Tuning a nanobody against a peptidylprolyl isomerase

The starting design is a 115-residue nanobody that sits with its CDR3 loop in an aromatic pocket of a peptidylprolyl isomerase, while CDR1 and CDR2 rest against a neighboring target loop. Every structure and outcome here reflects a computed view of the interface, and none is a laboratory measurement.

Target sequence: MTVTVETLQAGDGQNFPKKGDTVSMHYVGTLLNGNKFDSSRDRGQPFQTKIGVGQVIKGWDEGVPQLSLGQKAKLTCTPDYAYGSRAMGNIIPANSTLIFEVELLKIN

Starting nanobody: QLQLVESGGGLVQAGGSMRLSCAASRNIDGYFMGWHRQAPGKQRELVAKILLDYIYYADSVKGRFTISRDNTKNTVYLQMNSLKVEDTAVYYCAAQEVPMVADYWGQGTQVTVSS

The two are predicted to dock like this:
């Protein structure tokens, strides 16, 4: 198991995303060294995606369903659960572990 | 779906300059925008990438190529100066959004540098 989910703020404990649900999330993404590579909060708009269907990296597909509505959590995604050997210039090096501080705002 | 359309390629003599454009079908804020190239018989390689103020260049083009973006026009540019024959390739625009898996790619534009 190579995505770690650490609760930062509890959700409702009742409503969890299921495979194929559309989730609305805020996130801040950082590398292990603390360098931020992206933030939906900086853009001022939540990010929406279907979950559990391979549209997002494996760490999100497996980590986000563990969150209940309103939960804030830290997802630590090892390379195999992120982008693996694929680099995005020097912003995200190959074989990077990615950390996402996420908030589950809405399910469907 | 984000659609990307490259333009500006063509034939240029060594030592010359060329500017490539990549027009996006919608707002590109929040995307890693980049240029890749594929020379005959070689694998596609990353040339330059931009997100916010961060810019990356491959060693082979540093000092000669400049990537820039105009978010009001949803357009990314690659200014290529001091062109060399080895820069001959099809140049592709790409967009990536983390945490998405899929990338968006343009059709490519041919750049041919003659000696």
């Amino acid at each position: 198991m190579t995505v770690t989910v650490e609760t930062l703020q509890a959700g409702d404990g009742q409503n969890f995303p299921k495979k194929g649900d559309t989730v609305s999330m805020h996130y801040v993404g950082t590398l292990l060294n603390g360098n931020k590579f992206d933030s939906s909060r900086d853009r001022g708009q939540p990010f929406q995606t279907k979950i559990g269907v391979g549209q997002v990296i494996k760490g999100w597909d497996e980590g986000v369903p563990q969150l209940s509505l309103g939960q804030k959590a830290k997802l630590t995604c090892t390379p195999d659960y992120a982008y693996g050997s694929r680099a995005m210039g020097n912003i995200i090096p190959a074989n990077s572990t990615l950390i996402f501080e996420v908030e589950l705002l809405k399910i469907n | 779906q984000l659609q990307l359309v490259e333009s500006g390629g063509g034939l240029v003599q060594a030592g010359g300059s060329m500017r490539l454009s990549c027009a996006a079908s919608r707002n590109i804020d929040g995307y890693f925008m980049g240029w890749h190239r594929q020379a005959p018989g070689k694998q596609r390689e990353l040339v330059a990438k931009i997100l916010l103020d961060y810019i990356y260049y491959a060693d082979s083009v540093k000092g000669r190529f400049t990537i820039s973006r105009d978010n009001t026009k949803n357009t990314v540019y690659l200014q290529m100066n001091s062109l060399k024959v080895e820069d001959t390739a099809v140049y592709y625009c790409a967009a990536q959004e983390v945490p998405m898996v899929a990338d968006y790619w343009g059709q490519g534009t041919q750049v041919t540098v003659s000696s």

Residues are numbered sequentially along each chain, without an antibody numbering scheme. In CDR3, the binder's V98, P99, M100 and V101 form backbone hydrogen bonds with target Y27, Q55, I57 and Y83, and binder D103 pairs with target R86. Binder F32, L51, Y54 and Y56 cover the target loop from M88 to I91. Each mutant is built from and compared with the incumbent, the best design so far, which at first is the starting nanobody.

P99G, applied to this binder, yields a looser predicted binder. The proline lies against target F47, V56, I57 and W60, and its backbone hydrogen-bonds to I57 and Y83. With glycine, the nanobody cannot be placed reliably. Losing the ring removes both nonpolar surface and backbone restraint, which may matter in this sequence context.

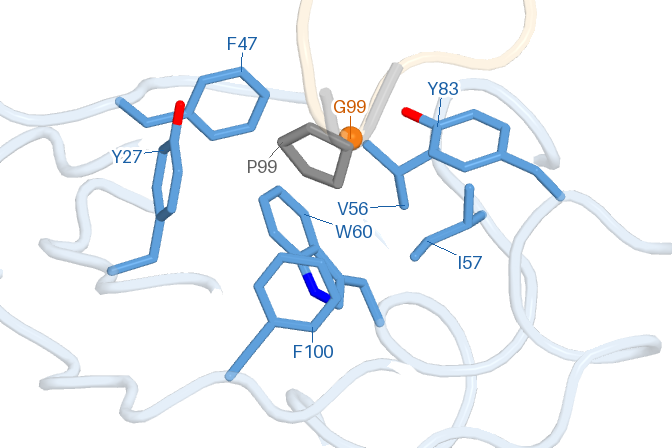
P99G near target F47, V56, I57 and W60, with the old side chain in gray, the new one in orange and target residues in blue. In every panel, a dashed line is a polar contact in that particular model; the description keeps to bonds found in a majority of the models.

For predicted binding, F32W/L51Y is neutral. In CDR1, tryptophan keeps the phenylalanine's contact with target I91 but loses M88. In CDR2, position 51 leaves target I91 to hydrogen-bond with D38 and R43, while binder Y56 loses touch with target G89. New polar contacts may offset lost packing, and neither mutation is kept.

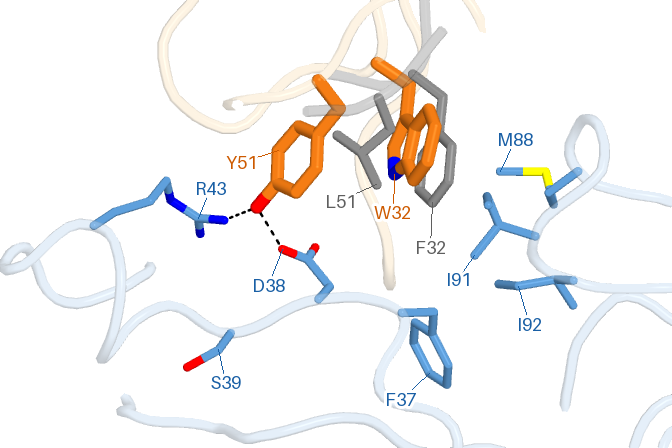
F32W/L51Y with target D38, R43, M88 and I91.

If Y56W is introduced, binding is expected to stay about the same. Both aromatic side chains lie against target G89 and N90, so the larger ring seems to find nothing extra on this loop. The incumbent keeps its tyrosine.

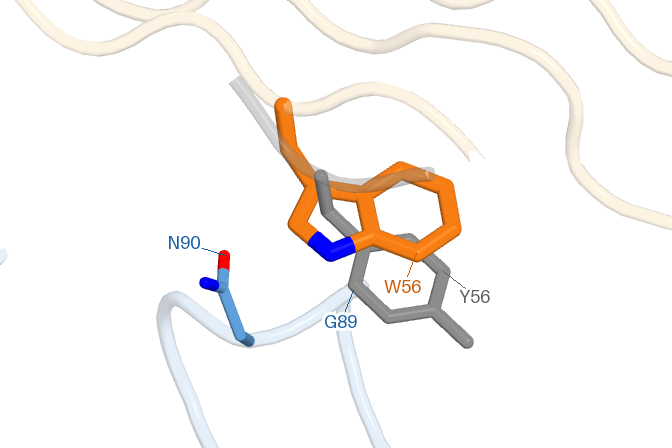
Y56W beside target G89 and N90.

M100W yields a much looser predicted binder. The methionine fits against target F47 and Q55, with a backbone hydrogen bond to Y83, whereas the mutant has no dependable docked structure. A rigid indole may be too bulky for a space that suits a flexible chain.

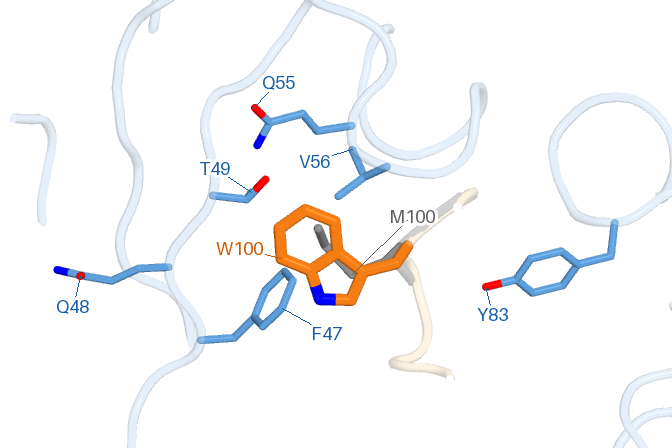
M100W with target F47, Q55, V56 and Y83.

For modelled binding, V101E is detrimental. The valine touches target Q55, V56 and I57 and makes a backbone-to-backbone hydrogen bond with Q55. The mutant's placement is uncertain, but a carboxylate would plausibly pay a price for shedding water beside these mostly nonpolar neighbors.

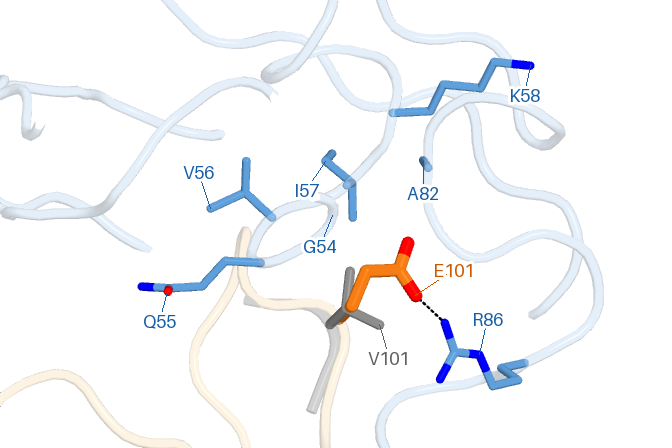
V101E near target Q55, V56, I57 and R86.

If Y54I is introduced into CDR2, predicted binding stays about level. Isoleucine touches target I91 just as tyrosine does, suggesting that this contact needs no aromatic ring. The mutation is not carried forward.

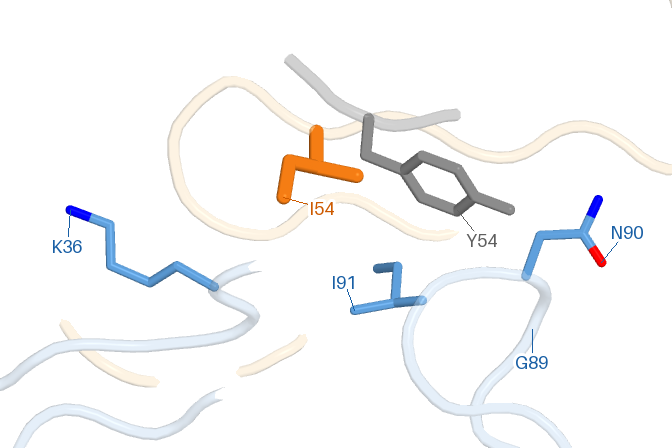
Y54I with target K36, N90 and I91.

V101N gives a binder that is expected to hold the target more loosely. No clear binding arrangement replaces the valine's fit against target Q55, V56 and I57. Asparagine is uncharged, so taken with V101E, this suggests that polarity or the loss of valine's branched shape matters beyond charge alone.

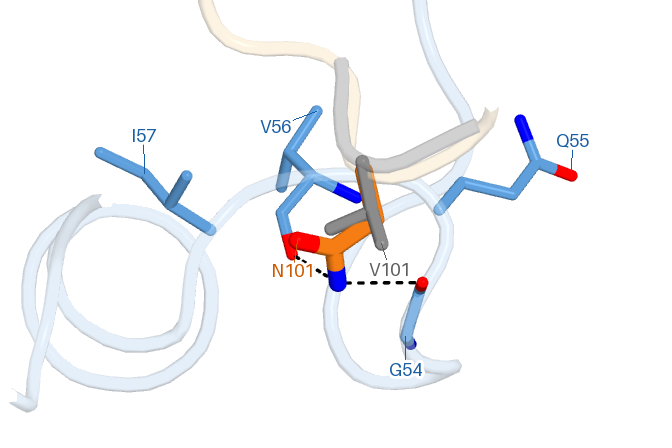
V101N beside target G54, Q55, V56 and I57.

For computed binding, M100W/D103W is strongly detrimental. It replaces the methionine lying on target F47 and Q55 and removes the charge that pairs with target R86, leaving the complex poorly defined. M100W already fares very badly alone, so the effect of D103W cannot be judged.

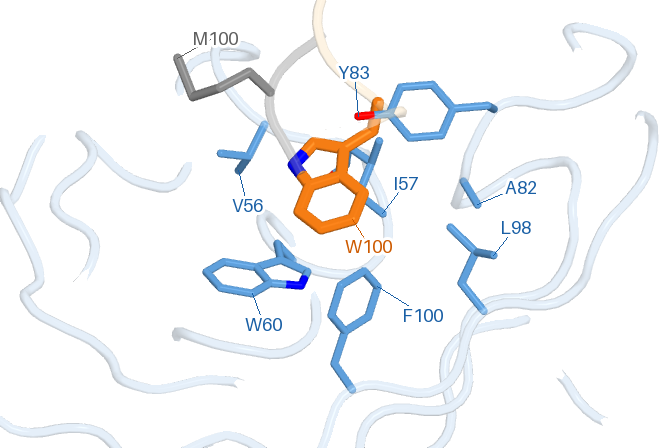
M100W in the M100W/D103W mutant, overlaid on the earlier design's pose, with target V56, I57, W60 and Y83.

If L52H/Q96L is introduced, binding is predicted to improve. Binder L52 has no consistent partner, but histidine there hydrogen-bonds to target D38. In CDR3, leucine retains the glutamine's contact with target M88 and adds Y83. Binder F32 also reaches target I92, although binder K49 comes near the similarly charged target R86. A polar partner for the aspartate and a nonpolar one for the ring both make chemical sense, but their contributions cannot be separated. This double mutant becomes the incumbent.

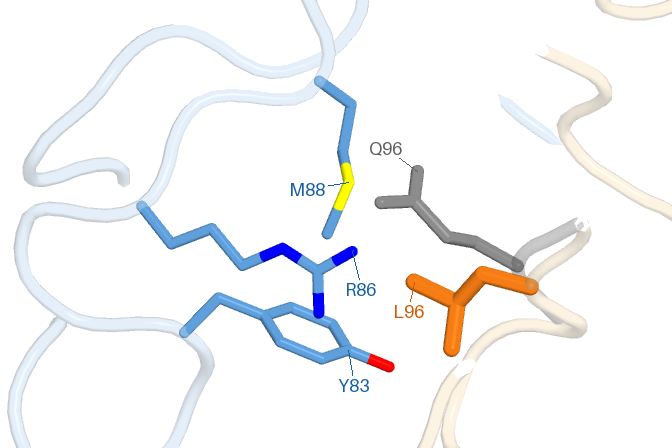
Q96L with target Y83, R86 and M88.

P99H, applied to the new incumbent, yields a far looser predicted binder. The proline's contacts with target F47, V56, I57 and W60 give way to an uncertain placement. Histidine is larger and more polar, and may not fit while the backbone holds its bonds to target I57 and Y83.

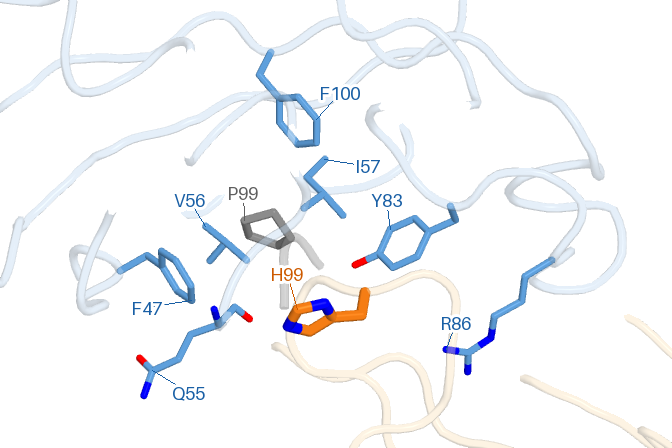
P99H overlaid on the earlier design's pose, with target F47, V56, I57 and Y83.

For predicted binding, Y54L is beneficial. In the incumbent, the tyrosine touches target I91 and hydrogen-bonds to the backbone of K36. Leucine gives up that bond but contacts both F37 and I91, and binder K49 is no longer close to target R86. Better nonpolar fit and less repulsion could both help. The neutral Y54I differs in both branching and sequence background, so it is not a direct comparison. Y54L joins L52H/Q96L in the incumbent.

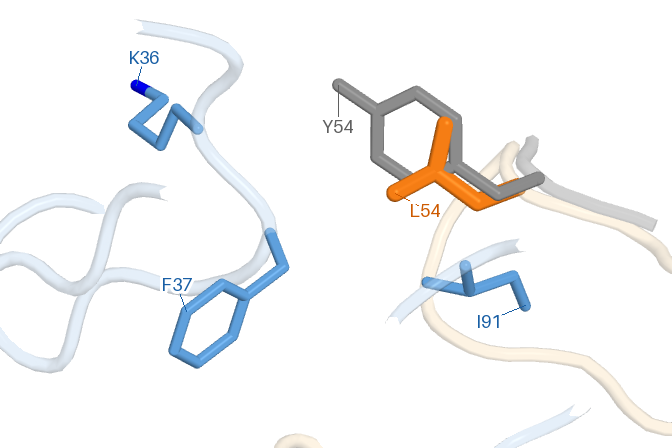
Y54L with target K36, F37 and I91.

If Y56T/P99F is introduced, modelled binding weakens sharply. The pair removes the ring lying on target G89 and N90 and puts a large side chain where proline meets target V56 and W60. No reliable complex emerges. Crowding at binder position 99 would agree with P99H, though neither mutation is tested alone.

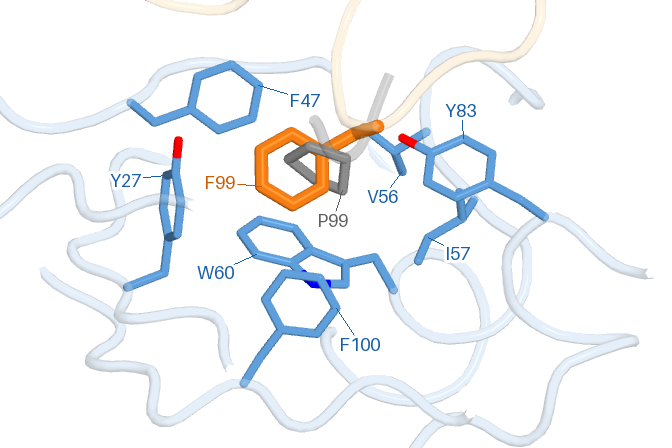
P99F among target Y27, F47, W60 and Y83.

Y56E yields a looser predicted binder. Glutamate keeps the tyrosine's contacts with target G89 and N90 and even adds hydrogen bonds to the backbone and side chain of N90. The contacts alone do not explain the loss, although partly burying a charge may cost more than those bonds return.

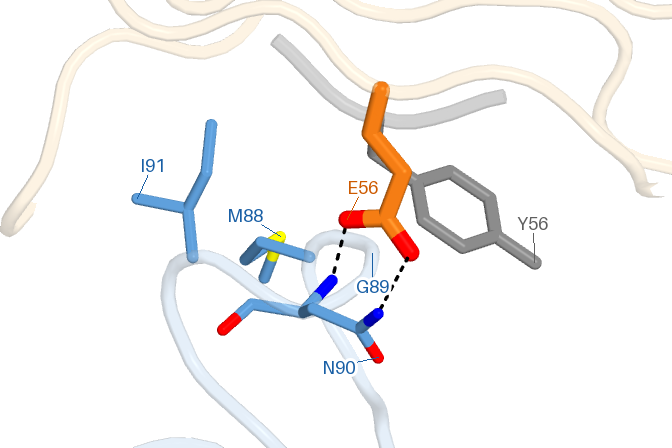
Y56E along target M88, G89, N90 and I91.

For expected binding, F32R/E97D is highly detrimental. Binder F32 lies against target M88, I91 and I92, and binder E97 against target F47, but the mutant cannot be positioned with confidence. Arginine brings charge to a nonpolar patch and aspartate shortens the reach toward F47, so either or both could be responsible.

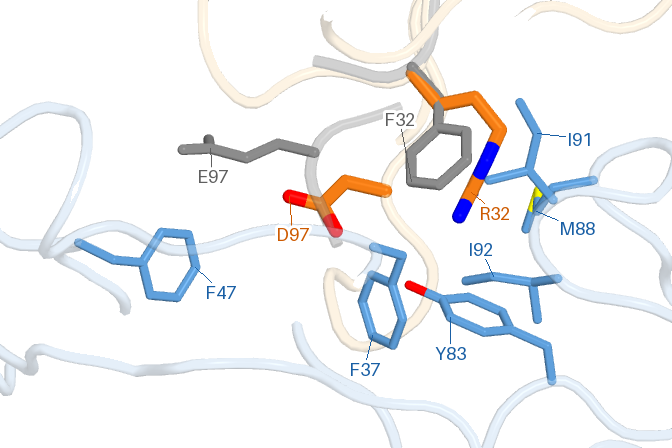
F32R/E97D overlaid on the earlier design's pose, with target F47, M88, I91 and I92.

If D103T is introduced, predicted binding is essentially unchanged. The salt bridge to target R86 becomes a hydrogen bond, and binder P99 gains a contact with target F100. A neutral polar partner appears sufficient for this arginine. The incumbent retains its aspartate.

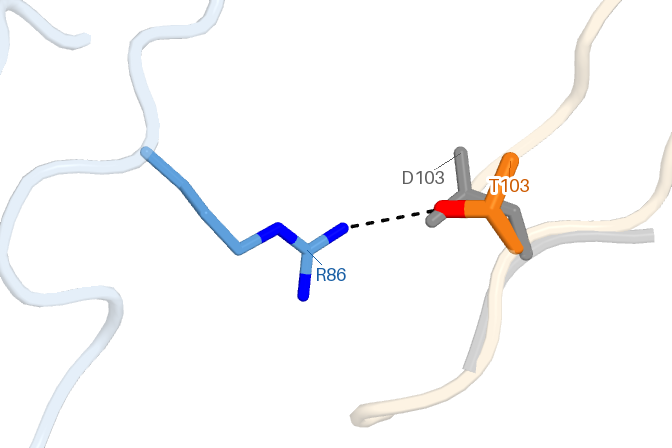
D103T beside target R86.

M100L/D103L produces a much looser binder in the prediction, with no trustworthy docking geometry. One leucine puts a branched chain where methionine meets target F47 and Q55, and the other offers target R86 no polar side chain. The pair does not reveal which change costs more.

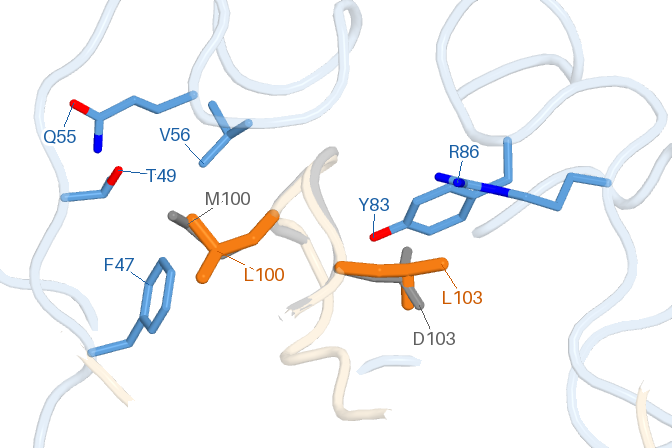
M100L/D103L with target F47, Q55, Y83 and R86.

For modelled binding, F32Y is detrimental. Tyrosine hydrogen-bonds to the backbone of target F37 and still touches I91, but loses M88 and I92. Binder H52 also loses its bond to target D38. New contacts from binder H52 to target R43 and from binder P99 to target F100 apparently do not compensate. Satisfying the added hydroxyl may pull the ring off its nonpolar patch.

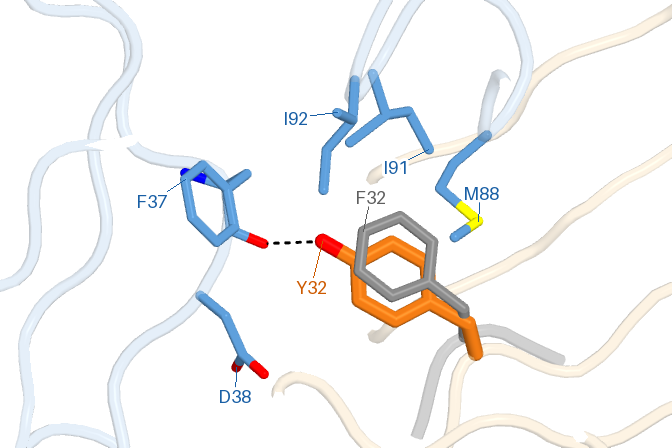
F32Y with target F37, D38, M88, I91 and I92.

If P99G is introduced into the incumbent carrying L52H/Y54L/Q96L, binding is predicted to improve greatly. Glycine loses the proline's packing but preserves the backbone hydrogen bonds to target I57 and Y83. Binder K49 and L51 gain contacts with target I91. Meanwhile, binder V98 loses its bond to target Y27 and its contacts with F37 and Y83, and binder D29 approaches the like-charged target D38.

These contacts do not readily explain so large a gain, especially since the same mutation is detrimental in the starting design. One possibility is that, once the surrounding interface is better anchored, a flexible CDR3 lets the nanobody settle more favorably. P99G is kept.

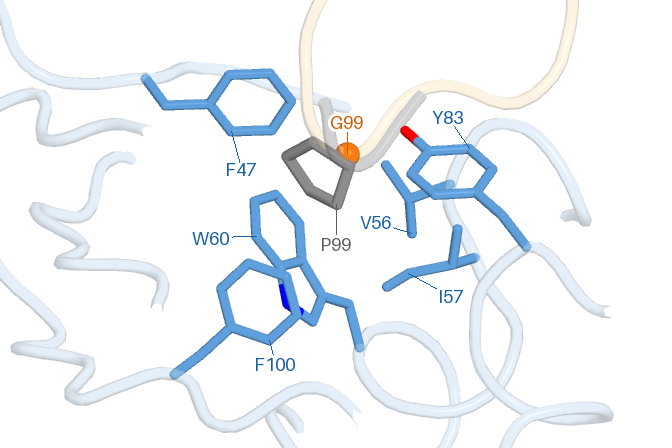
P99G with target F47, V56, I57, W60 and Y83.

The best design overall carries L52H/Y54L/Q96L/P99G. It has a confidently modelled interface and ranks far above the start in predicted binding.

Final nanobody: QLQLVESGGGLVQAGGSMRLSCAASRNIDGYFMGWHRQAPGKQRELVAKILHDLIYYADSVKGRFTISRDNTKNTVYLQMNSLKVEDTAVYYCAALEVGMVADYWGQGTQVTVSS

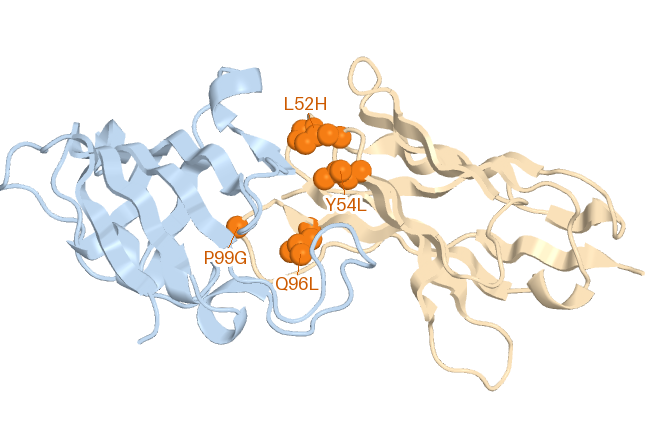
The whole final complex, with the target in pale blue, the binder in pale orange and side chains that differ from the start as orange spheres.

Against this target, the predictions favor a CDR3 whose backbone hydrogen-bonds to target Q55, I57 and Y83. Binder position 99 does best as glycine when H52, L54 and L96 are present, while proline is preferred in the starting context. Methionine at 100 and valine at 101 are worth keeping, and position 103 can meet target R86 with either aspartate or threonine.

Around that loop, the predictions favor nonpolar cover: binder F32 on target M88, I91 and I92, binder L54 on target F37 and I91, and tyrosine or tryptophan at binder position 56 beside target G89. Binder H52 and L96 are favored as a pair, facing target D38 and Y83 respectively. The changes to avoid in the binder are bulky rings at 99 or 100, polar side chains at 101, glutamate at 56 and an added hydroxyl at 32, even where they offer new hydrogen bonds.